# Mutations at an antibody interface with a nucleotidyl transferase domain

The target was a polymerase nucleotidyl transferase domain-containing protein.

Target sequence: MVKVKIAEAIKFFENCLKEKGLKVSKIILFGSHSTGKATIDSDVDILIISQDFKNKDIFERARLTKEAEINTIKKFRVPLDIITLTSEEFESGKSLITEFARKGKVMYAA

Starting antibody Fv, numbered sequentially along each chain: VH: QVQLQESGPGLVKPSQTLSLTCSFSGFSRPIPVMSVGWIRQPSGKGLEWLAHIGPIGLTFYNPSLKSRLTISKDTSKNQVSLKITSVTAADTAVYFCARIRQTPLFFKSWGQGTLVTVSS VL: DIQMTQSTSSLSASVGDRVTITCRASQSITYQNNWYQQKPGKAVKLLIYWAPINNSGVPSRFSGSGSGTDYTLTISSLQQEDFATYFCQQGSSYPATFGQGTKLEIK

The two are predicted to dock like this:
Amino acid sequence: MVKVKIAEAIKFFENCLKEKGLKVSKIILFGSHSTGKATIDSDVDILIISQDFKNKDIFERARLTKEAEINTIKKFRVPLDIITLTSEEFESGKSLITEFARKGKVMYAA
Amino acid sequence: QVQLQESGPGLVKPSQTLSLTCSFSGFSRPIPVMSVGWIRQPSGKGLEWLAHIGPIGLTFYNPSLKSRLTISKDTSKNQVSLKITSVTAADTAVYFCARIRQTPLFFKSWGQGTLVTVSS
Amino acid sequence: DIQMTQSTSSLSASVGDRVTITCRASQSITYQNNWYQQKPGKAVKLLIYWAPINNSGVPSRFSGSGSGTDYTLTISSLQQEDFATYFCQQGSSYPATFGQGTKLEIK
């Protein structure tokens, strides 16, 4: 089973984000790795919620997470797929995101 | 495994609206959280990103097409649609949809493409 | 817009050769260069993303490198199935842009 490796990869990723000064509110694992039916080619689908993404476009947000992502991929050899949201974007009444967060595993909450 | 399939009209007359649909199969309903984009390739030419739509429904358009584009999701049908208004021969191309990663922007998995010819 | 330039439009090579395809961005893209493979009749395939990272299932003979404005795709020992057209693409800013492609042909 790969679940322990995935949890360790996400914890390492969280720590890398925090070492770079990102204030992480929540990290949610969703998709096939959250249901236990991932294949070897499945991405690790991760939602990051942080207020540091406020007033930043998606490219500026990628710059805040890129080193953590690269370091995690190098160490654990798992492909990540990252969605970056502010608390307001997460709470904006987009019921689909909230539903997927409810079905996902909260891996970290501040 | 998500599989993508483009559907389009094949032939469109100049000045009409080109409508394209990207359909998804291979797992249940993840499309609301997927980012999906459209890329085209005119014959013998390179690839041009047109538009994409993200997980909360935000849309992004190539400014070179100056608001002729509309992208939308229909989550009940597991579809993403692209419309291009006022077409000319310059819009003749193979059109691809793709699942994308927004940050950084890259195109993870692509459909096979559908040819659209704009001709009188 | 950031222009991506592949200076070579066509390249001839033999099976077993080491092949390098280059791409230059008109301004720094901070490792946000990606590589794609296109064969007739097949879906376009992501090979390399974020400059050096191989997509899942991509053979190790493919590698990406580069920084700033200059990026390369290397095929260390060319195989029969590698004859295709290769595109670079920047994901650093809108609009996303592609190089015009390098067609790799059998010698």
């Amino acid at each position: 089973m790969v679940k322990v490796k995935i949890a360790e990869a996400i914890k390492f990723f969280e720590n890398c984000l925090k070492e770079k000064g990102l204030k992480v509110s929540k990290i949610i694992l969703f998709g096939s790795h959250s249901t236990g039916k991932a294949t070897i080619d499945s991405d690790v689908d991760i939602l990051i919620i942080s207020q540091d993404f406020k007033n930043k476009d998606i490219f500026e947000r990628a710059r805040l997470t890129k080193e953590a992502e690269i370091n995690t991929i190098k160490k654990f050899r798992v492909p990540l797929d990252i969605i970056t949201l502010t608390s307001e974007e997460f709470e904006s009444g987009k019921s689909l995101i909230t539903e997927f967060a409810r079905k996902g595993k909260v891996m970290y909450a501040a | 495994q998500v599989q993508l399939q483009e559907s389009g009209p094949g032939l469109v007359k100049p000045s009409q609206t080109l409508s394209l649909t990207c359909s998804f199969s291979g797992f249940s309903r993840p499309i609301p959280v997927m980012s999906v984009g459209w890329i085209r390739q005119p014959s013998g030419k390179g690839l041009e990103w047109l538009a994409h739509i993200g997980p909360i429904g935000l849309t992004f358009y190539n400014p070179s097409l100056k608001s002729r584009l509309t992208i939308s999701k229909d989550t009940s049908k597991n579809q993403v649609s692209l419309k291009i208004t006022s077409v000319t021969a310059a819009d003749t191309a193979v059109y691809f949809c793709a699942r994308i990663r927004q940050t950084p922007l890259f195109f993870k998995s692509w459909g096979q493409g559908t040819l659209v010819t704009v001709s009188s | 817009d950031i222009q991506m330039t592949q200076s070579t439009s066509s390249l001839s090579a033999s099976v077993g050769d080491r092949v390098t395809i280059t791409c230059r961005a008109s301004q720094s893209i901070t490792y946000q260069n990606n590589w794609y493979q296109q064969k007739p009749g097949k879906a376009v395939k992501l090979l390399i993303y974020w400059a050096p990272i191989n997509n899942s299932g991509v053979p190790s003979r493919f590698s990406g490198s580069g920084s700033g404005t200059d990026y390369t795709l290397t095929i260390s020992s060319l195989q029969q199935e590698d004859f295709a057209t290769y595109f670079c693409q920047q994901g650093s800013s809108y609009p996303a842009t592609f190089g015009q492609g390098t067609k790799l042909e059998i010698k």

All structures and effects on binding described here were computed by a predictive model, and none was measured at the bench.

## The heavy-chain loops

The first step combined heavy R99N in CDR-H3 with light G91E in CDR-L3, and it matched the starting design in silico. Heavy Arg99 had formed a salt bridge with target Asp43, whereas Asn99 found no lasting partner. Heavy Arg101 took up that bridge, possibly compensating. Light position 91 only grazed target Phe59 before and after. The starting design remained the current lead.

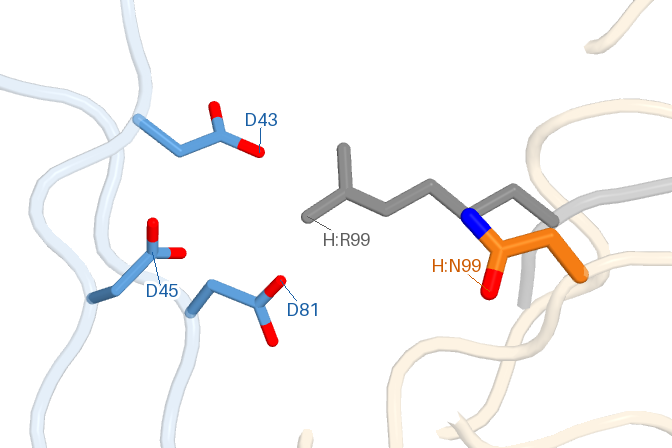
Heavy R99N near target Asp43, Asp45 and Asp81, with the old side chain gray, the new one orange and target residues blue. In every panel, a dashed line is a polar contact in that particular model; the discussion ignores those that don't recur across predictions.

Heavy P55K and K108N, in step two, underperformed the current lead and were discarded. Heavy Pro55 in CDR-H2 had rested on target Ile83, and heavy Lys108 in CDR-H3 had paired with target Asp43 and Asp81. No reliable pose emerged for the variant, so disrupted nonpolar packing and lost charge pairing were only possible explanations.

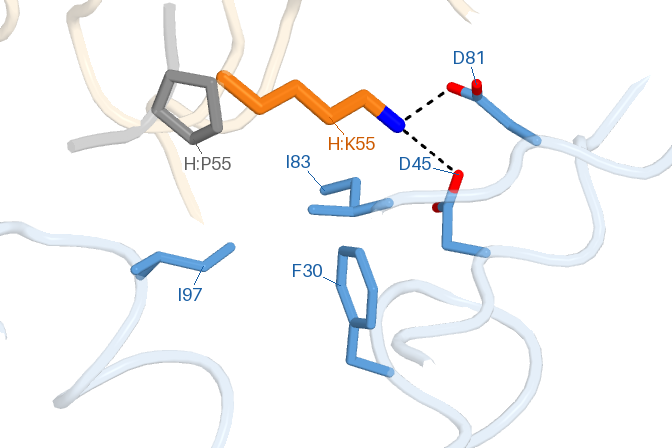
Heavy P55K beside target Phe30, Ile83 and Ile97.

Step three, heavy I56Y with light G91E, performed on a par with the current lead and was not kept. The larger tyrosine retained target Ile97 and reached Leu85, while light Glu91 made no stable contact. The pose shifted, bringing light Gln32 against target Lys66 but separating heavy Thr75 from target Leu96 and heavy Thr103 from target Ile58.

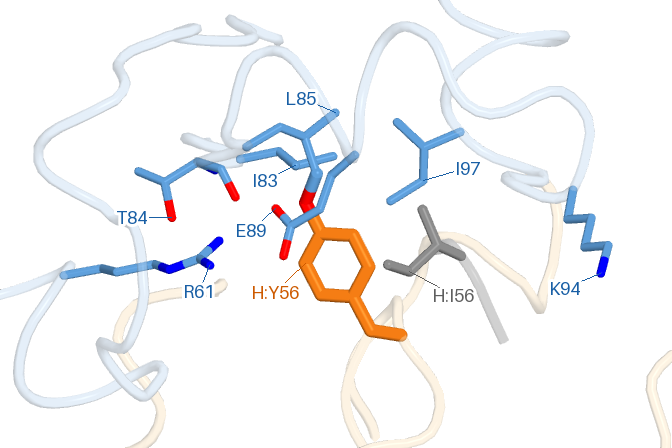
Heavy I56Y among target Leu85, Glu89 and Ile97.

In step four, heavy Q102N and P104L together outperformed the current lead in silico and were adopted. Within CDR-H3, Gln102 had only brushed target Ile58 and Phe59, and Pro104 target Ala62. Now heavy Asn102 settled against target Ile58, and heavy Leu104 lay on the helical target residues Glu69 and Ile70. Leucine's longer nonpolar reach plausibly suited this helix, although neither mutation was tested alone.

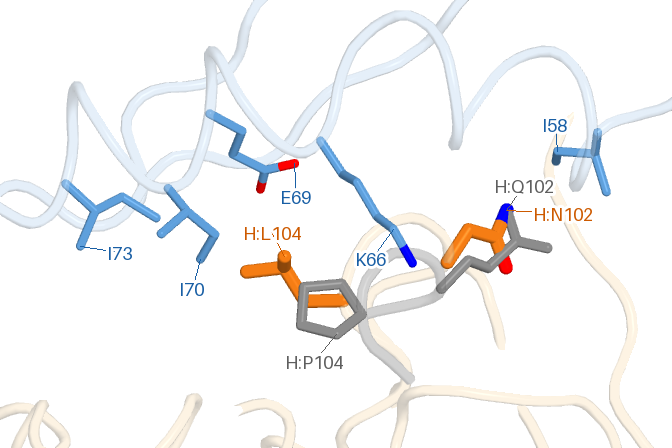
Heavy P104L and Q102N near target Ile58, Glu69 and Ile70, with the old binder overlaid on the new pose.

## Around target Ile58 and Phe59

Pairing heavy K108A with light Y94S in step five left predicted performance unchanged, and neither was retained. Alanine gave up the salt bridge to target Asp43, while serine in CDR-L3 still met target Phe59. Neither the lysine's charge nor the tyrosine's ring appeared essential.

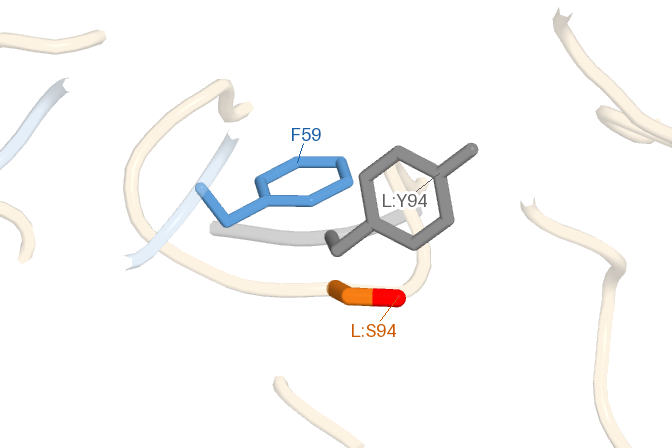
Light Y94S beside target Phe59.

Step six introduced heavy P30Q and N102F, which underperformed and were dropped. Heavy Pro30 in CDR-H1 had lain against target Phe100, whereas the polar glutamine merely skimmed target Asp45. Heavy Phe102 contacted target Ile58, as asparagine had. Either the lost proline contact or the added bulk may have been costly, despite new nonpolar contacts elsewhere.

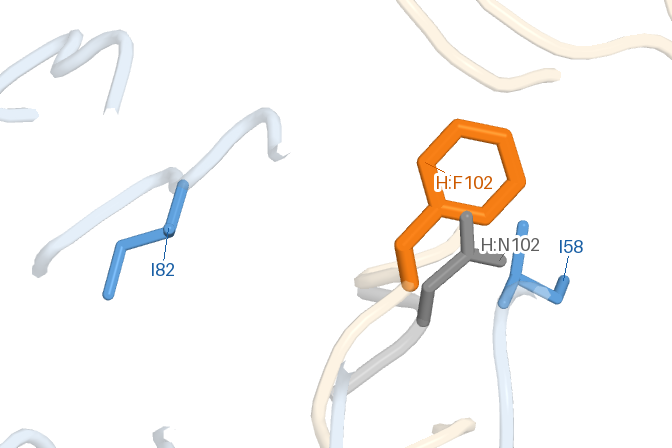
Heavy N102F near target Ile58 and Ile82.

With heavy I56L and light Y94S, step seven tied with the current lead, which stayed in place. Heavy Leu56 kept target Leu85 but lost Ile97, and light Ser94 again preserved contact with target Phe59. Elsewhere, heavy Arg29 gained a bridge to target Asp43 while heavy Asn102 left target Ile58, so gains and losses may have cancelled.

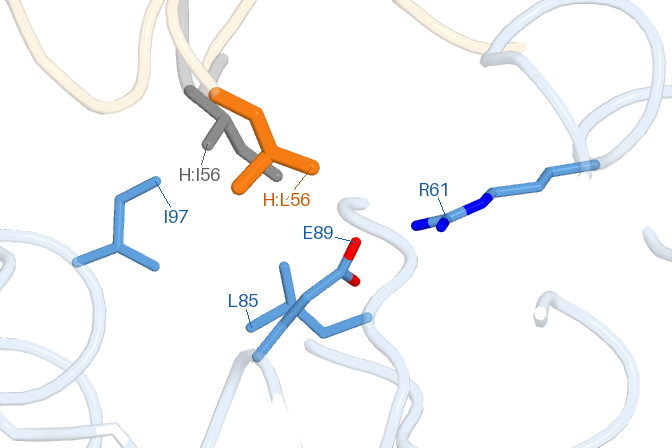
Heavy I56L near target Leu85 and Ile97.

## The light-chain loops and neighbouring heavy-chain contacts

Heavy R101N and light Q32E outperformed the current lead in step eight, and both were carried forward. Heavy Asn101 surrendered arginine's salt bridges to target Asp43 and Asp81 but kept the hydrogen bond to the backbone of target Leu80. In CDR-L1, Glu32 replaced glutamine's hydrogen bond to target Lys66 with a salt bridge. Adding a complementary charge at similar side-chain length offered a plausible, though unisolated, explanation.

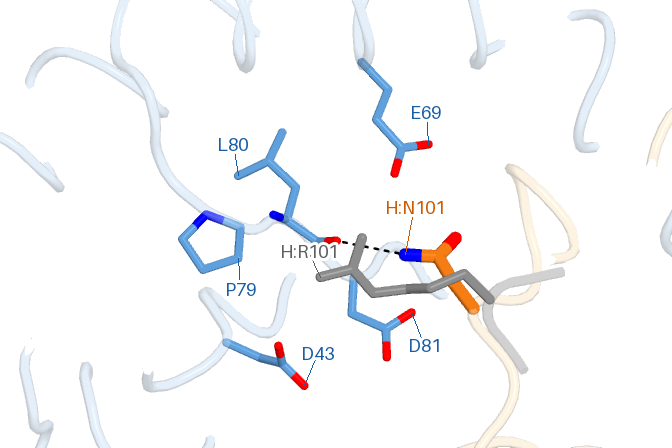
Heavy R101N with target Asp43, Leu80 and Asp81.

Step nine, light T30S with light P52D, outperformed in silico and became the current lead. Light position 30 had no lasting contact in either form. Pro52 in CDR-L2 had also lacked a partner, but aspartate formed a salt bridge with target Lys74, against which neighbouring light Ile53 now rested. The contacts pointed toward the aspartate, although removing proline could also have relaxed the loop.

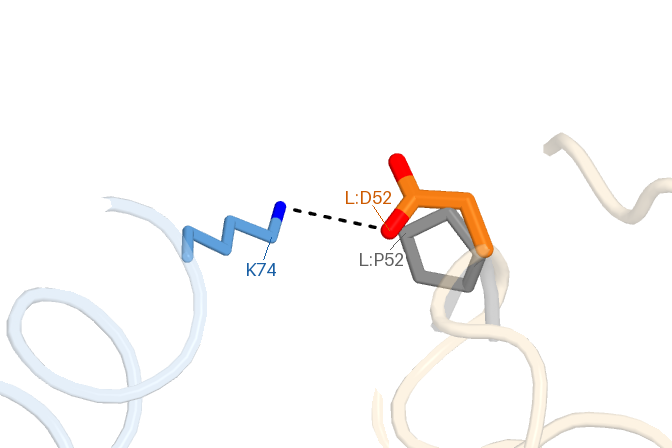
Light P52D beside target Lys74.

The tenth step joined heavy I56L and L58E to light S92Y and Y94K; the set outperformed the current lead and was kept. Heavy Leu56 added target Ile97 to existing contacts with Leu85 and Glu89, and heavy Glu58 came within grazing distance of target Ile58. Light Tyr92 lost serine's faint contact with target Lys66. Light Lys94 bridged to target Asp57 while still lying on Phe59, as its charged tip and aliphatic stem allowed. No single mutation could be credited.

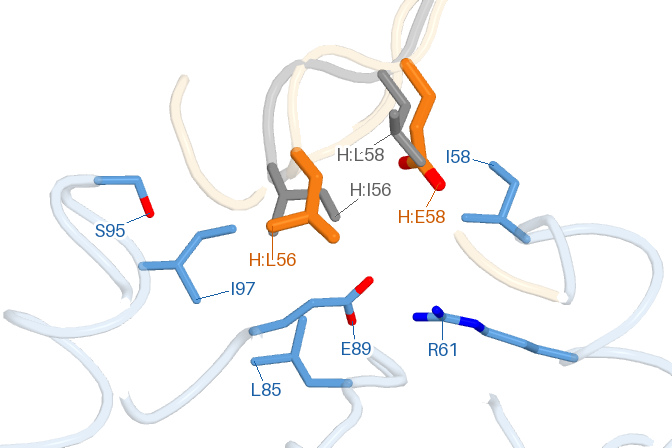
Heavy I56L and L58E among target Ile58, Leu85, Glu89 and Ile97.

Heavy P30S with light K94S made no appreciable difference in step eleven and was set aside. Heavy Ser30 scarcely reached target Phe100, which proline had contacted firmly. Light Ser94 lost the bridge to target Asp57 and most of the contact with Phe59. These losses did not explain the tie, unless new packing of heavy Leu104 on target Lys66 offset them.

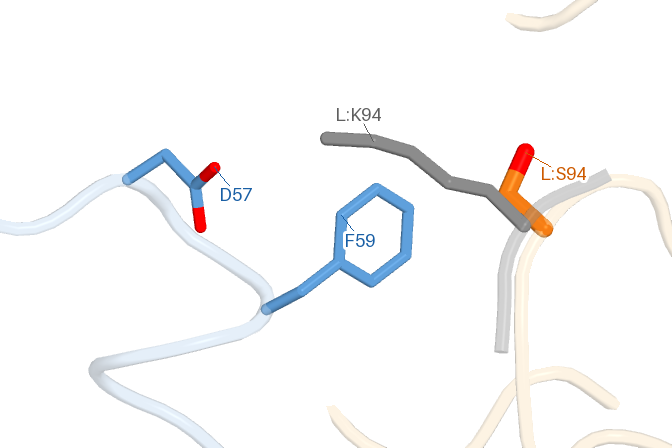
Light K94S near target Asp57 and Phe59.

Step twelve tested heavy V33T and light D52S, which drew level with the current lead without replacing it. Heavy Val33 had nestled among target Phe30, Ile83 and Ile97; the more polar threonine kept only Phe30. Light Ser52 lost the bridge to target Lys74, while heavy Asn102 gained contact with target Asp81. That bridge therefore seemed dispensable here.

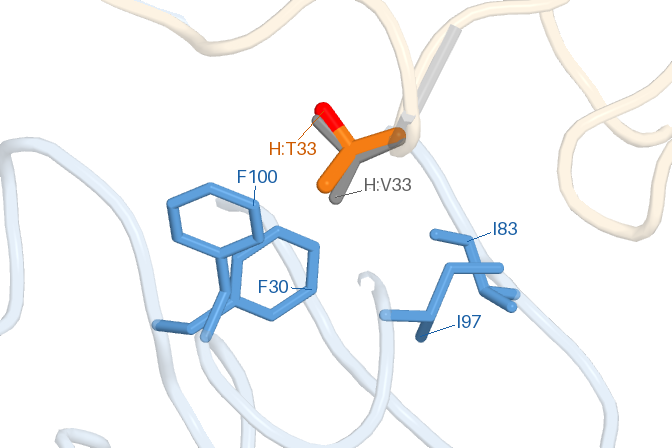
Heavy V33T among target Phe30, Ile83, Ile97 and Phe100.

## The target's aspartate cluster and helical surfaces

In step thirteen, heavy R29K and light G91S outperformed the current lead in silico and were adopted. Heavy Arg29 had touched target Asp43 and bridged to Asp45, whereas lysine formed salt bridges with target Asp43, Asp45 and Asp81. Light position 91 remained at the fringe of target Lys66. Lysine's compact charged group may have fitted the acidic cluster better, although a contribution from the serine could not be excluded.

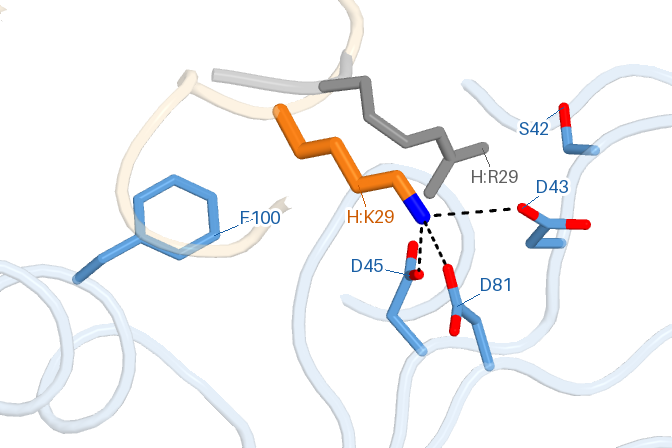
Heavy R29K with target Asp43, Asp45 and Asp81.

Heavy P32A and L56K, in step fourteen, performed much like the current lead and were not retained. Alanine preserved proline's contact with target Leu96. Lysine maintained packing on target Leu85 and Ile97 and added Glu89, but brought its positive charge near target Arg61, which may have cancelled any benefit.

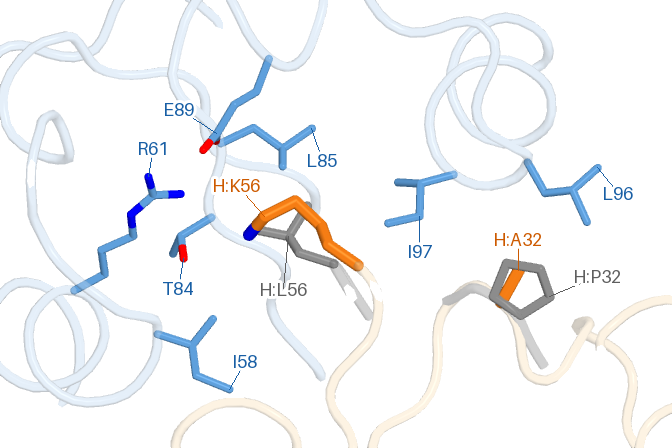
Heavy L56K and P32A near target Arg61, Leu85, Glu89, Leu96 and Ile97.

Light E32D and K94S underperformed in step fifteen and were rejected. The shorter light Asp32 kept the salt bridge to target Lys66 but no longer packed against it, and light Ser94 lost target Phe59. Because serine had been tolerated there in earlier combinations, shortening the glutamate seemed the likelier cause, although those variants had all kept some contact with Phe59.

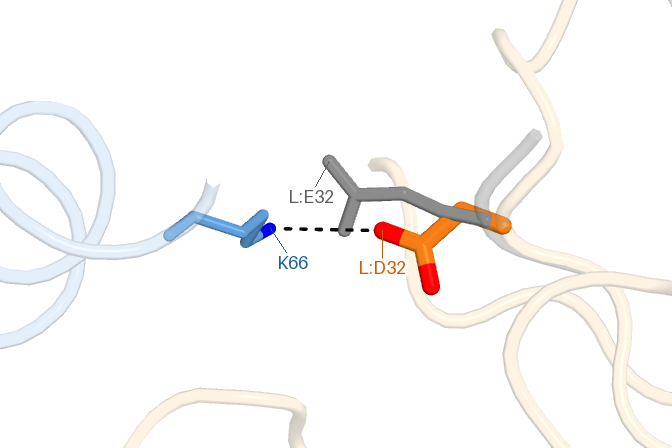
Light E32D beside target Lys66.

Step sixteen combined heavy F60S and L104Y with light I53W and S56M, and it underperformed by a wide margin. Heavy Ser60 lost phenylalanine's packing on target Ile58 and Phe59. Heavy Tyr104 gained hydrogen bonds to target Glu69 and the Lys66 backbone but left Ile70. Light Trp53 abandoned target Ile70 and Ile73, keeping Lys74 and reaching Arg77, and light Met56 lost target Asp41. The combined loss of hydrophobic contact probably outweighed the polar gains, and all were discarded.

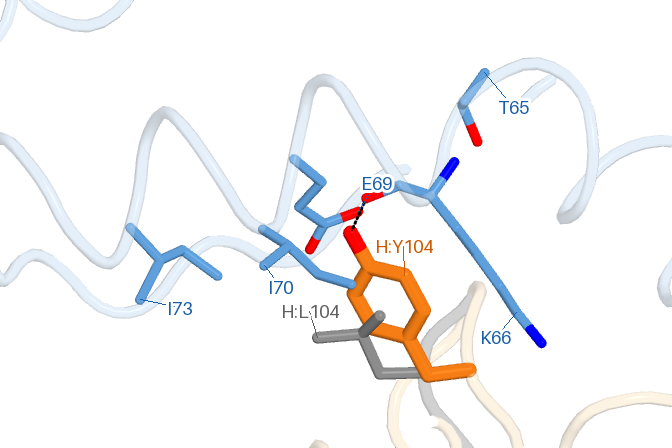
Heavy L104Y beside target Lys66, Glu69 and Ile70.

## The interface as a whole

The best design came from step thirteen and far outperformed the start in silico, with a confidently predicted interface. It carried heavy R29K, I56L, L58E, R101N, Q102N and P104L, and light T30S, Q32E, P52D, G91S, S92Y and Y94K.

Final sequence: VH: QVQLQESGPGLVKPSQTLSLTCSFSGFSKPIPVMSVGWIRQPSGKGLEWLAHIGPLGETFYNPSLKSRLTISKDTSKNQVSLKITSVTAADTAVYFCARINNTLLFFKSWGQGTLVTVSS VL: DIQMTQSTSSLSASVGDRVTITCRASQSISYENNWYQQKPGKAVKLLIYWADINNSGVPSRFSGSGSGTDYTLTISSLQQEDFATYFCQQSYSKPATFGQGTKLEIK

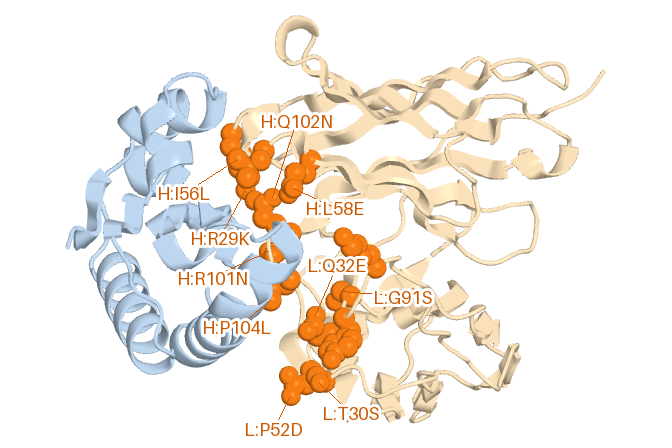
The final complex, with the target pale blue, the binder pale orange and side chains that differ from the start as orange spheres.

The predictions favored complementary charges: heavy Lys29 and Arg99 at the target's aspartate cluster, and glutamate at light position 32, long enough both to pair with target Lys66 and to lie against it. Small amides at heavy positions 101 and 102 hydrogen-bonded to the target strand at Leu80 and Asp81.

They also favored nonpolar cover of the target's hydrophobic surfaces. Heavy Leu104 and light Trp50 and Ile53 gathered around target Ile70, heavy Phe60 and Leu105 met target Phe59, and heavy Pro30, Val33 and Pro55 covered the region of target Ile83 and Phe100. Heavy position 56 accepted varied large side chains, and the bridges to target Asp57 and Lys74 appeared optional.

The changes to avoid, each disfavored only in combination, were lysine at heavy 55 with asparagine at heavy 108, glutamine at heavy 30 with phenylalanine at heavy 102, shorter side chains at light 32 and 94, and above all mutations that withdrew nonpolar packing from target Ile58, Phe59, Ile70 and Ile73.